Mutating a nanobody against a DUF493 family protein

The target was a DUF493 family protein from Crocinitomicaceae, possibly a single domain of it: MDDRFEKLRELLENLNYPSVYMYKFIVKQDPNKVAEIKKCFNESAEITTKPSKNGNYISVSVKEMMLNSEAIIERYKAVGQIDNVITL

The starting nanobody, numbered sequentially along its chain: QVKLEESGGGLVQAGGSLRLSCAASGRISSISLRGWFRQTPGKERELVAAINLNLDIMHYADSVKGRFTISRDNAKSTVYLQMNSLKPEDTAVYYCAAYDWLEEDTYWGPGTQVTVSS

The predicted pose of the binder on its target:
């Protein structure tokens, strides 16, 4: 019952591994939040930020080579521990 | 293309309740986030509530925590915003939103007016 990632697993089963996966998050403009997100990923991950035109938000995109679907889920769990990060 | 249609807005007295609905149609298989934003004249749109459909993680603005609840009905491709204990400062146009992670684009509904009178 407590597998709230079931839909995501179904989507991830359609990928070939290893695969470059893109994560996207939204945070308010706070460089500390971007740094907290970065710590959840391998140092080789490519991180790109874009500020919002109409607000105080930053879109944070992370590309990382992922070995399997469970590794992707662990990344979402890790970022999910950070307050005030909206996961896309 | 994704089409969003809000319903359930209107005029209500302070302390009252409203339930907003947002039905999605079209190519929705890659929509990862559904939510509600609100806007008053002269201000930017602000997040009210959002739900990540893949992770079942919910986000709420501090000003609505404990009063508003976002929920979903996957069979109807519909998300709801239950708004309880409404205050005059909740008066705004409420927009539903859907983020498509594959297209990296956000779709917006046309908006529905919520007016809370004292």
């Amino acid at each position: 019952m407590d597998d709230r990632f079931e839909k995501l697993r179904e989507l991830l089963e359609n990928l070939n591994y290893p695969s470059v996966y893109m994560y996207k998050f939204i945070v308010k403009q706070d460089p500390n939040k971007v740094a907290e997100i970065k710590k959840c990923f391998n140092e080789s991950a490519e991180i790109t930020t874009k500020p919002s035109k109409n607000g105080n938000y930053i879109s944070v995109s992370v590309k990382e080579m992922m070995l399997n679907s469970e590794a992707i889920i662990e990344r979402y769990k890790a970022v999910g521990q950070i307050d005030n990060v909206i996961t896309l | 293309q994704v089409k969003l249609e809000e319903s359930g807005g209107g005029l209500v007295q302070a302390g009252g309740s409203l339930r907003l609905s947002c039905a999605a149609s079209g190519r929705i298989s890659s929509i990862s986030l559904r939510g509600w934003f609100r806007q008053t004249p002269g201000k930017e749109r602000e997040l009210v509530a959002a739900i990540n459909l893949n992770l079942d993680i919910m986000h709420y603005a501090d000003s609505v925590k404990g009063r508003f609840t976002i929920s979903r009905d996957n069979a109807k491709s519909t998300v709801y915003l239950q708004m309880n204990s409404l205050k005059p400062e909740d008066t705004a146009v409420y927009y539903c939103a859907a983020y498509d992670w594959l297209e990296e684009d956000t779709y917006w509904g046309p908006g529905t007016q919520v007016t809370v009178s004292s």

All structures here, and every gain, loss or lack of change, were computed rather than measured.

Round 1 made Leu53Ile + Leu55Gly in the binder's CDR2. Leu53 grazed target Lys7, while Leu55 sat against target Phe5, Leu8, Tyr76 and Thr87. The pair was predicted to be damaging. No reliable complex emerged, plausibly because glycine left that largely helical, hydrophobic patch uncovered.

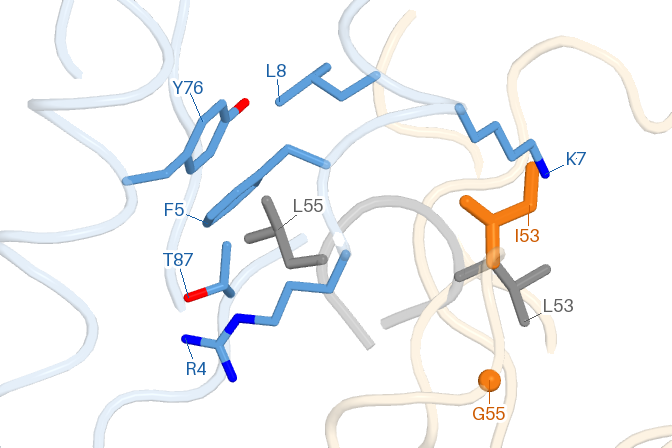
Leu53Ile + Leu55Gly on the earlier pose near target Phe5, Lys7, Leu8 and Tyr76, with old side chains gray, new ones orange and target residues blue. Each close-up shows one of several predicted models, with close polar atoms joined by dashes; some don't hold up in repeat predictions, and the text doesn't count them.

Round 2 tried Leu33Val + Leu55Arg on the starting design. Besides replacing Leu55 again, it changed a CDR1 leucine that touched target Ile86 and Leu88. The result was a predicted loss, with no dependable placement. Valine may have been too short, or arginine's charge unwelcome among nonpolar groups.

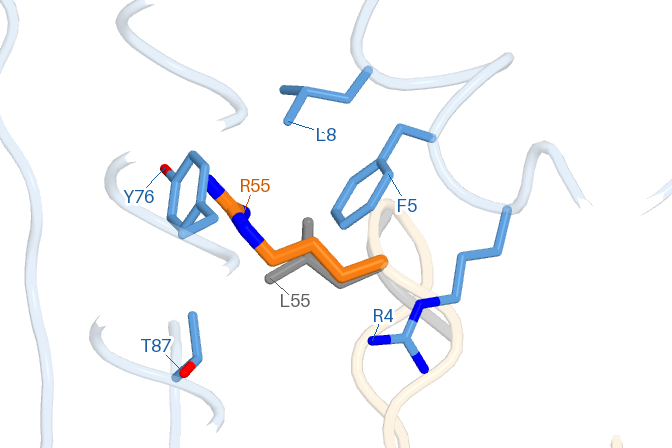
Leu55Arg on the earlier pose, beside target Phe5, Leu8 and Tyr76.

Round 3, Leu33Arg + Leu53Val, changed the residues facing target Ile86 and Leu88 and skimming Lys7, respectively. This was a poorer predicted binder whose position was uncertain. Putting a charge against two aliphatic side chains was the likelier problem.

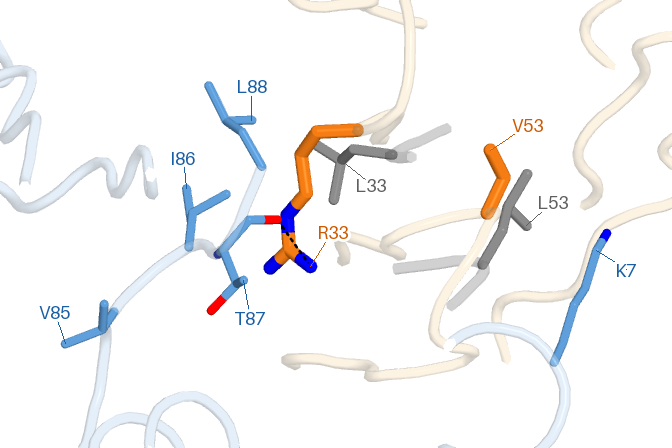
Leu33Arg + Leu53Val with target Lys7, Ile86 and Leu88.

Round 4 combined Asn54Ala + Tyr99Phe. Asn54 in CDR2 brushed target Arg4, Lys7, Leu8 and Leu11, and Tyr99 in CDR3 rested on Leu88. The modelled interaction got weaker. Without a trustworthy structure, the contacts offered no explanation.

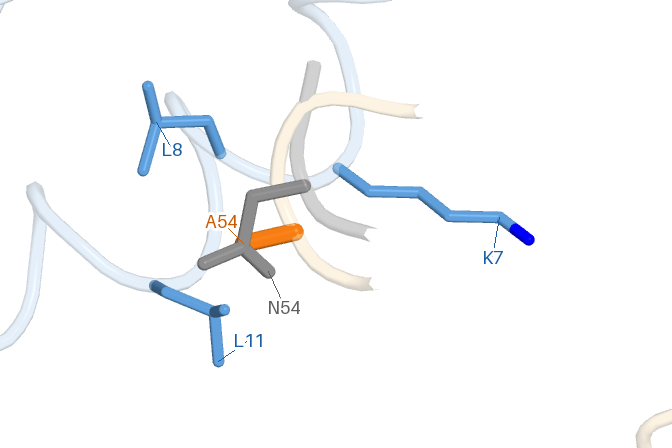
Asn54Ala near target Lys7, Leu8 and Leu11.

Round 5 was Leu33Ile + His59Leu, in CDR1 and CDR2, where both original residues touched target Ile86. It was expected to reduce affinity and gave no convincing binding mode. Hydrophobicity alone was apparently insufficient, so shape or histidine's polar ring may have mattered.

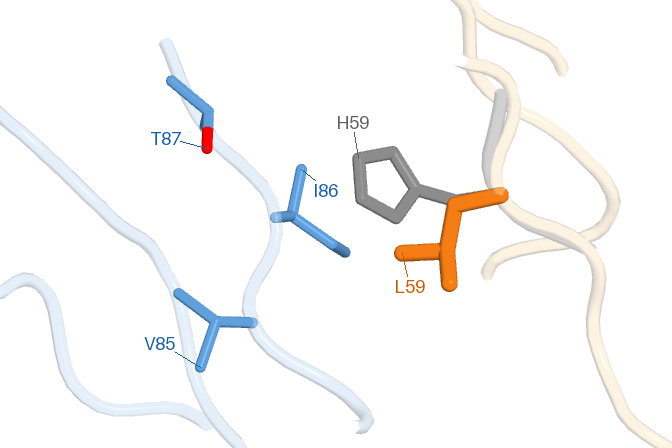
His59Leu on the earlier pose, next to target Val85, Ile86 and Thr87.

Round 6 put Glu104Asp + Thr106Phe into CDR3. Glu104 lay against Lys24 on a target strand, and Thr106 had no persistent partner. The predicted gain was large, and this variant replaced the starting design as the current lead. The binder shifted, with Asp104 forming a salt bridge to target Lys24 and contacting Lys50. Framework Phe37 met target Tyr57, and binder Ile57 took over Phe5 from Leu55. The shorter acid probably suited the lysines, but Phe106 could have contributed despite lacking a consistent contact here.

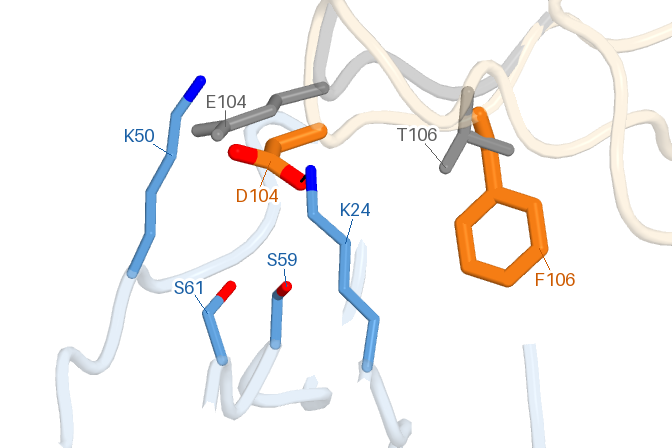
Glu104Asp + Thr106Phe near target Lys24, Lys50 and Ser59, with the old binder laid onto the new pose.

Round 7 tested Asn52Met + Asp104Tyr. Asn52 in CDR2 hydrogen-bonded to the target backbone at Thr87 and Leu88, and Asp104 paired with Lys24. A large predicted loss followed, with no credible complex. Removing the charge was a likely cause, though the longer methionine might also have fitted badly.

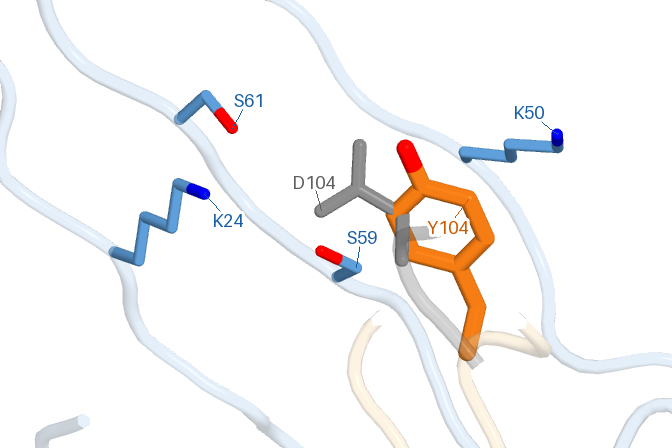
Asp104Tyr among target Lys24, Lys50, Ser59 and Ser61.

Round 8 introduced Leu33Phe + His59Asn. Leu33 covered target Ile86 and Leu88, while His59 touched Ile86 and hydrogen-bonded to the Thr87 backbone. The modelled interaction became much weaker. Phe33 kept only Leu88, Asn59 bonded to the Val85 backbone instead, and binder Trp101 lost a backbone hydrogen bond to target Lys24. Both new residues had let go of Ile86, which may explain part of the drop.

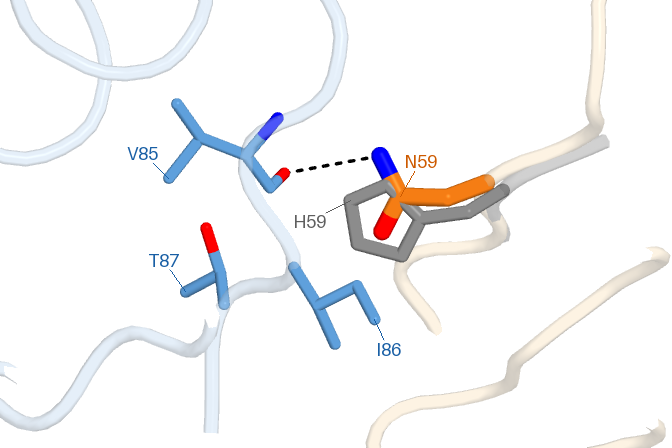
His59Asn beside target Val85, Ile86 and Thr87.

Round 9 made Ser32Ile + Asp56Trp. Ser32 in CDR1 only just reached target Leu88, and Asp56 in CDR2 had no stable contact. The combination was predicted to be damaging. Ile32 gained Leu88 and Trp56 met Lys7, but binder Trp101 lost Leu88 and its bond to Lys24, and Asn52 lost its Leu88 hydrogen bond. The added bulk seemed to displace existing interactions.

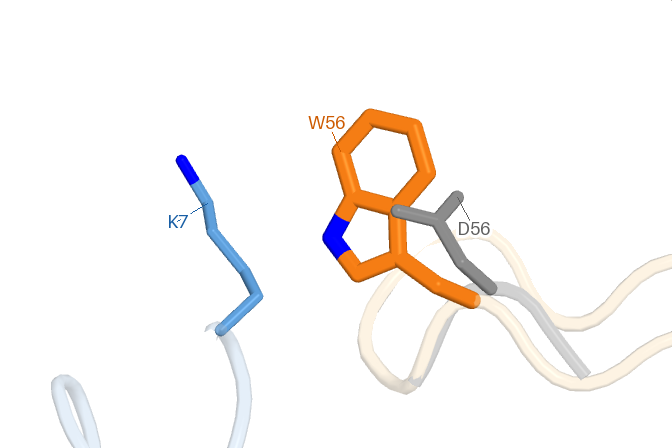
Asp56Trp next to target Lys7.

Round 10 paired Leu55Trp + Tyr99Phe. Leu55 now touched target Leu8 and Tyr76, while Tyr99 contacted Ile26 and Leu88 and hydrogen-bonded to Ser59. This was a better predicted binder and became the current lead. Trp55 spread across target Phe5, Lys7, Leu8, Tyr76 and Thr87, and binder Asp56 gained a salt bridge to Lys7. Phe99 kept its neighbours without the hydrogen bond. The broad indole plausibly covered the helical patch better, though neither mutation was tested alone.

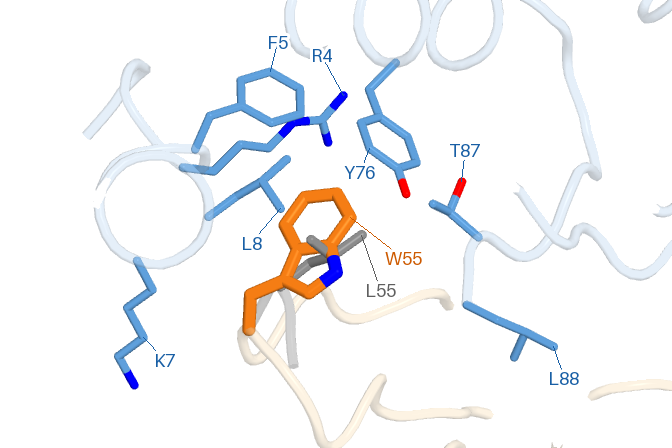
Leu55Trp with target Phe5, Lys7, Leu8, Tyr76 and Thr87.

Round 11 was Asn52Val + Asn54Ala. Asn52 bonded to the target's Thr87 backbone and leaned on Leu88, and Asn54 skimmed Leu11. The pair was predicted to be tolerated, with about the same result, so the current lead stayed. Val52 retained Leu88, Ala54 had no regular partner, and binder Leu33 and Leu47 lost target Ile86. Neither amide appeared essential.

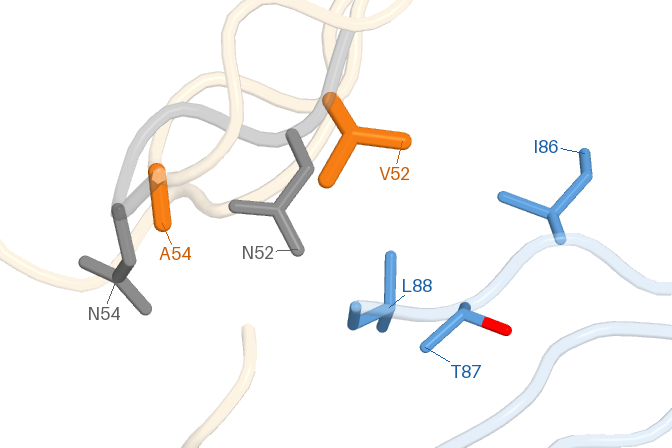
Asn52Val + Asn54Ala near target Ile86, Thr87 and Leu88.

Round 12 tried Trp55Tyr + Trp101Arg. Trp55 covered the helical patch, and Trp101 in CDR3 lay on target Met22, Lys24 and Leu88. These mutations were expected to reduce affinity. Tyr55 contacted Leu8, Leu11 and Leu88, while Arg101 scarcely reached Lys24. Trading a broad nonpolar surface for a positive charge beside a lysine probably hurt.

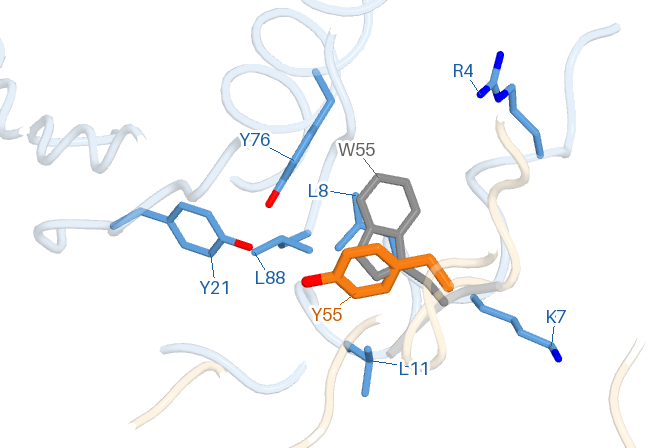
Trp55Tyr with target Leu8, Leu11, Tyr76 and Leu88.

Round 13 combined Ser32Leu + Glu103Asp. Ser32 grazed target Leu88, and Glu103 in CDR3 used its backbone to hydrogen-bond to Lys50. The outcome was a predicted loss. Asp103 kept that bond and Leu32 reached Leu88, but binder Trp101 lost target Met22, Lys24 and Leu88. As in round 9, a larger residue 32 may have crowded out the tryptophan.

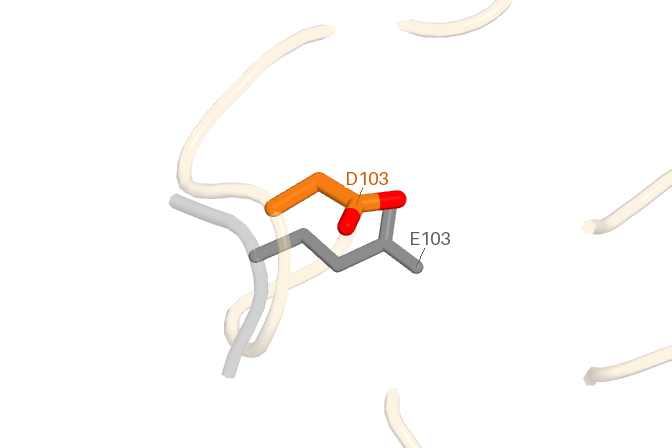
Glu103Asp, with no target residue close enough to be drawn.

Round 14 made Asp56Glu + Trp101Arg, changing the salt-bridge partner of target Lys7 and the ring over Met22, Lys24 and Leu88. The modelled interaction weakened. Glu56 held no lasting contact, suggesting that reach mattered as well as charge. Arg101 touched Lys24 and bonded to the Met22 backbone, but did not replace the packing on Met22 and Leu88.

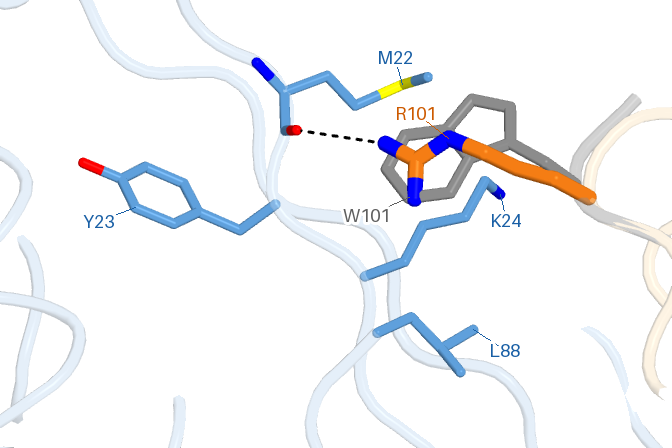
Trp101Arg beside target Met22, Lys24 and Leu88.

Round 15 tested Ser32Ala + Trp55Tyr, at the edge of target Leu88 and on the helical patch, respectively. Predicted affinity was essentially unchanged, and the current lead was kept. Ala32 still only brushed Leu88. Tyr55 contacted target Lys7, Leu8, Leu11 and Leu88 and hydrogen-bonded to the Leu88 backbone, while binder Ile57 picked up Phe5. Another large aromatic could apparently serve, pointing to Trp101Arg as the main liability in round 12.

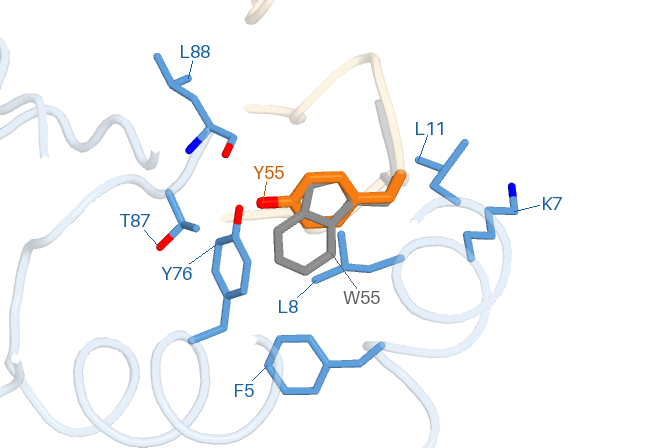
Trp55Tyr among target Lys7, Leu8, Leu11 and Leu88.

Round 16 introduced Leu33Phe + Phe106Leu. Leu33 contacted target Ile86 and Leu88, and Phe106 in the current lead rested on Ile26. The pair was predicted to be strongly damaging. Both replacements kept those partners, and Leu106 added target Ser52, but binder Trp101 lost Leu88 and Asp105 lost its bond to the target's Lys53 backbone. Phe33 may have been too bulky, although the contacts did not explain so large a drop.

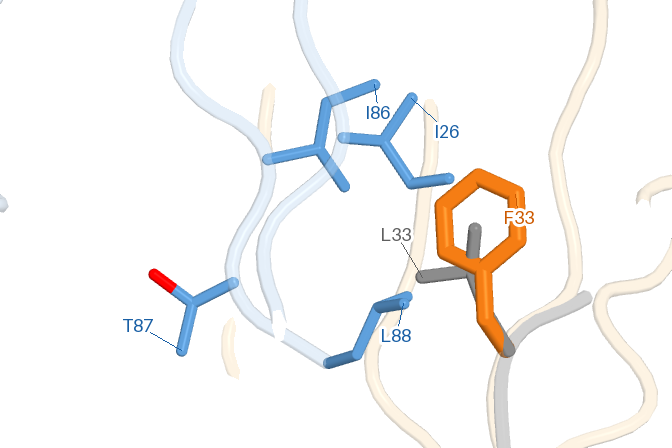
Leu33Phe near target Ile26, Ile86 and Leu88.

Round 17 was His59Tyr + Phe106Asn. His59 hydrogen-bonded to the target backbone at Val85 and Thr87 and touched Ile86, while Phe106 covered Ile26. This was a far poorer predicted binder, with no reliable docking. Tyrosine probably could not reproduce histidine's bonding geometry, and asparagine offered little to a hydrophobic partner.

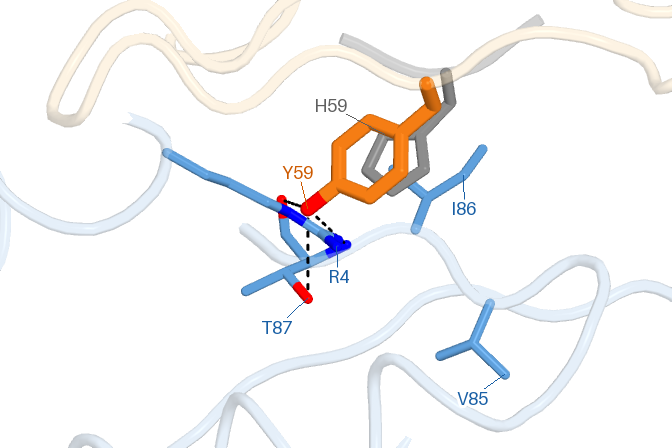
His59Tyr with target Val85, Ile86 and Thr87.

The best design overall came from round 10 and carried Leu55Trp + Tyr99Phe + Glu104Asp + Thr106Phe. It was a far better predicted binder than the start, with a confidently modelled interface: QVKLEESGGGLVQAGGSLRLSCAASGRISSISLRGWFRQTPGKERELVAAINLNWDIMHYADSVKGRFTISRDNAKSTVYLQMNSLKPEDTAVYYCAAFDWLEDDFYWGPGTQVTVSS

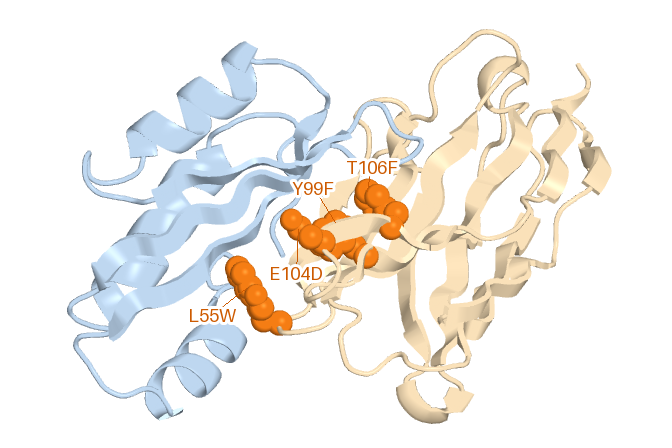
The whole final complex, with the target pale blue, the binder pale orange and side chains that differ from the start as orange spheres.

Since every mutation came with a partner, preferences at single positions remained inferences. The predictions favored a large aromatic at binder position 55, tryptophan or tyrosine, over the target's helical patch around Leu8. They also favored short acids facing the target's lysines, with binder Asp104 at Lys24 and Lys50, and Asp56 at Lys7. Along the target's strands they preferred aromatic cover, with Trp101 over Met22 and Lys24, and Phe99 and Phe106 against Ile26. At the target's C-terminal stretch, Val85 to Leu88, they favored keeping binder Leu33 for nonpolar fit and His59 for backbone hydrogen bonds, since every variant replacing either did worse.

Valine at binder position 52 and alanine at 32 or 54 were predicted to be tolerated in the later design. The predictions argued against bulky residues at 32, glycine or arginine at 55, arginine at 101 and removing the charge at 104, and against adding a contact with target Leu88 at the expense of binder Trp101.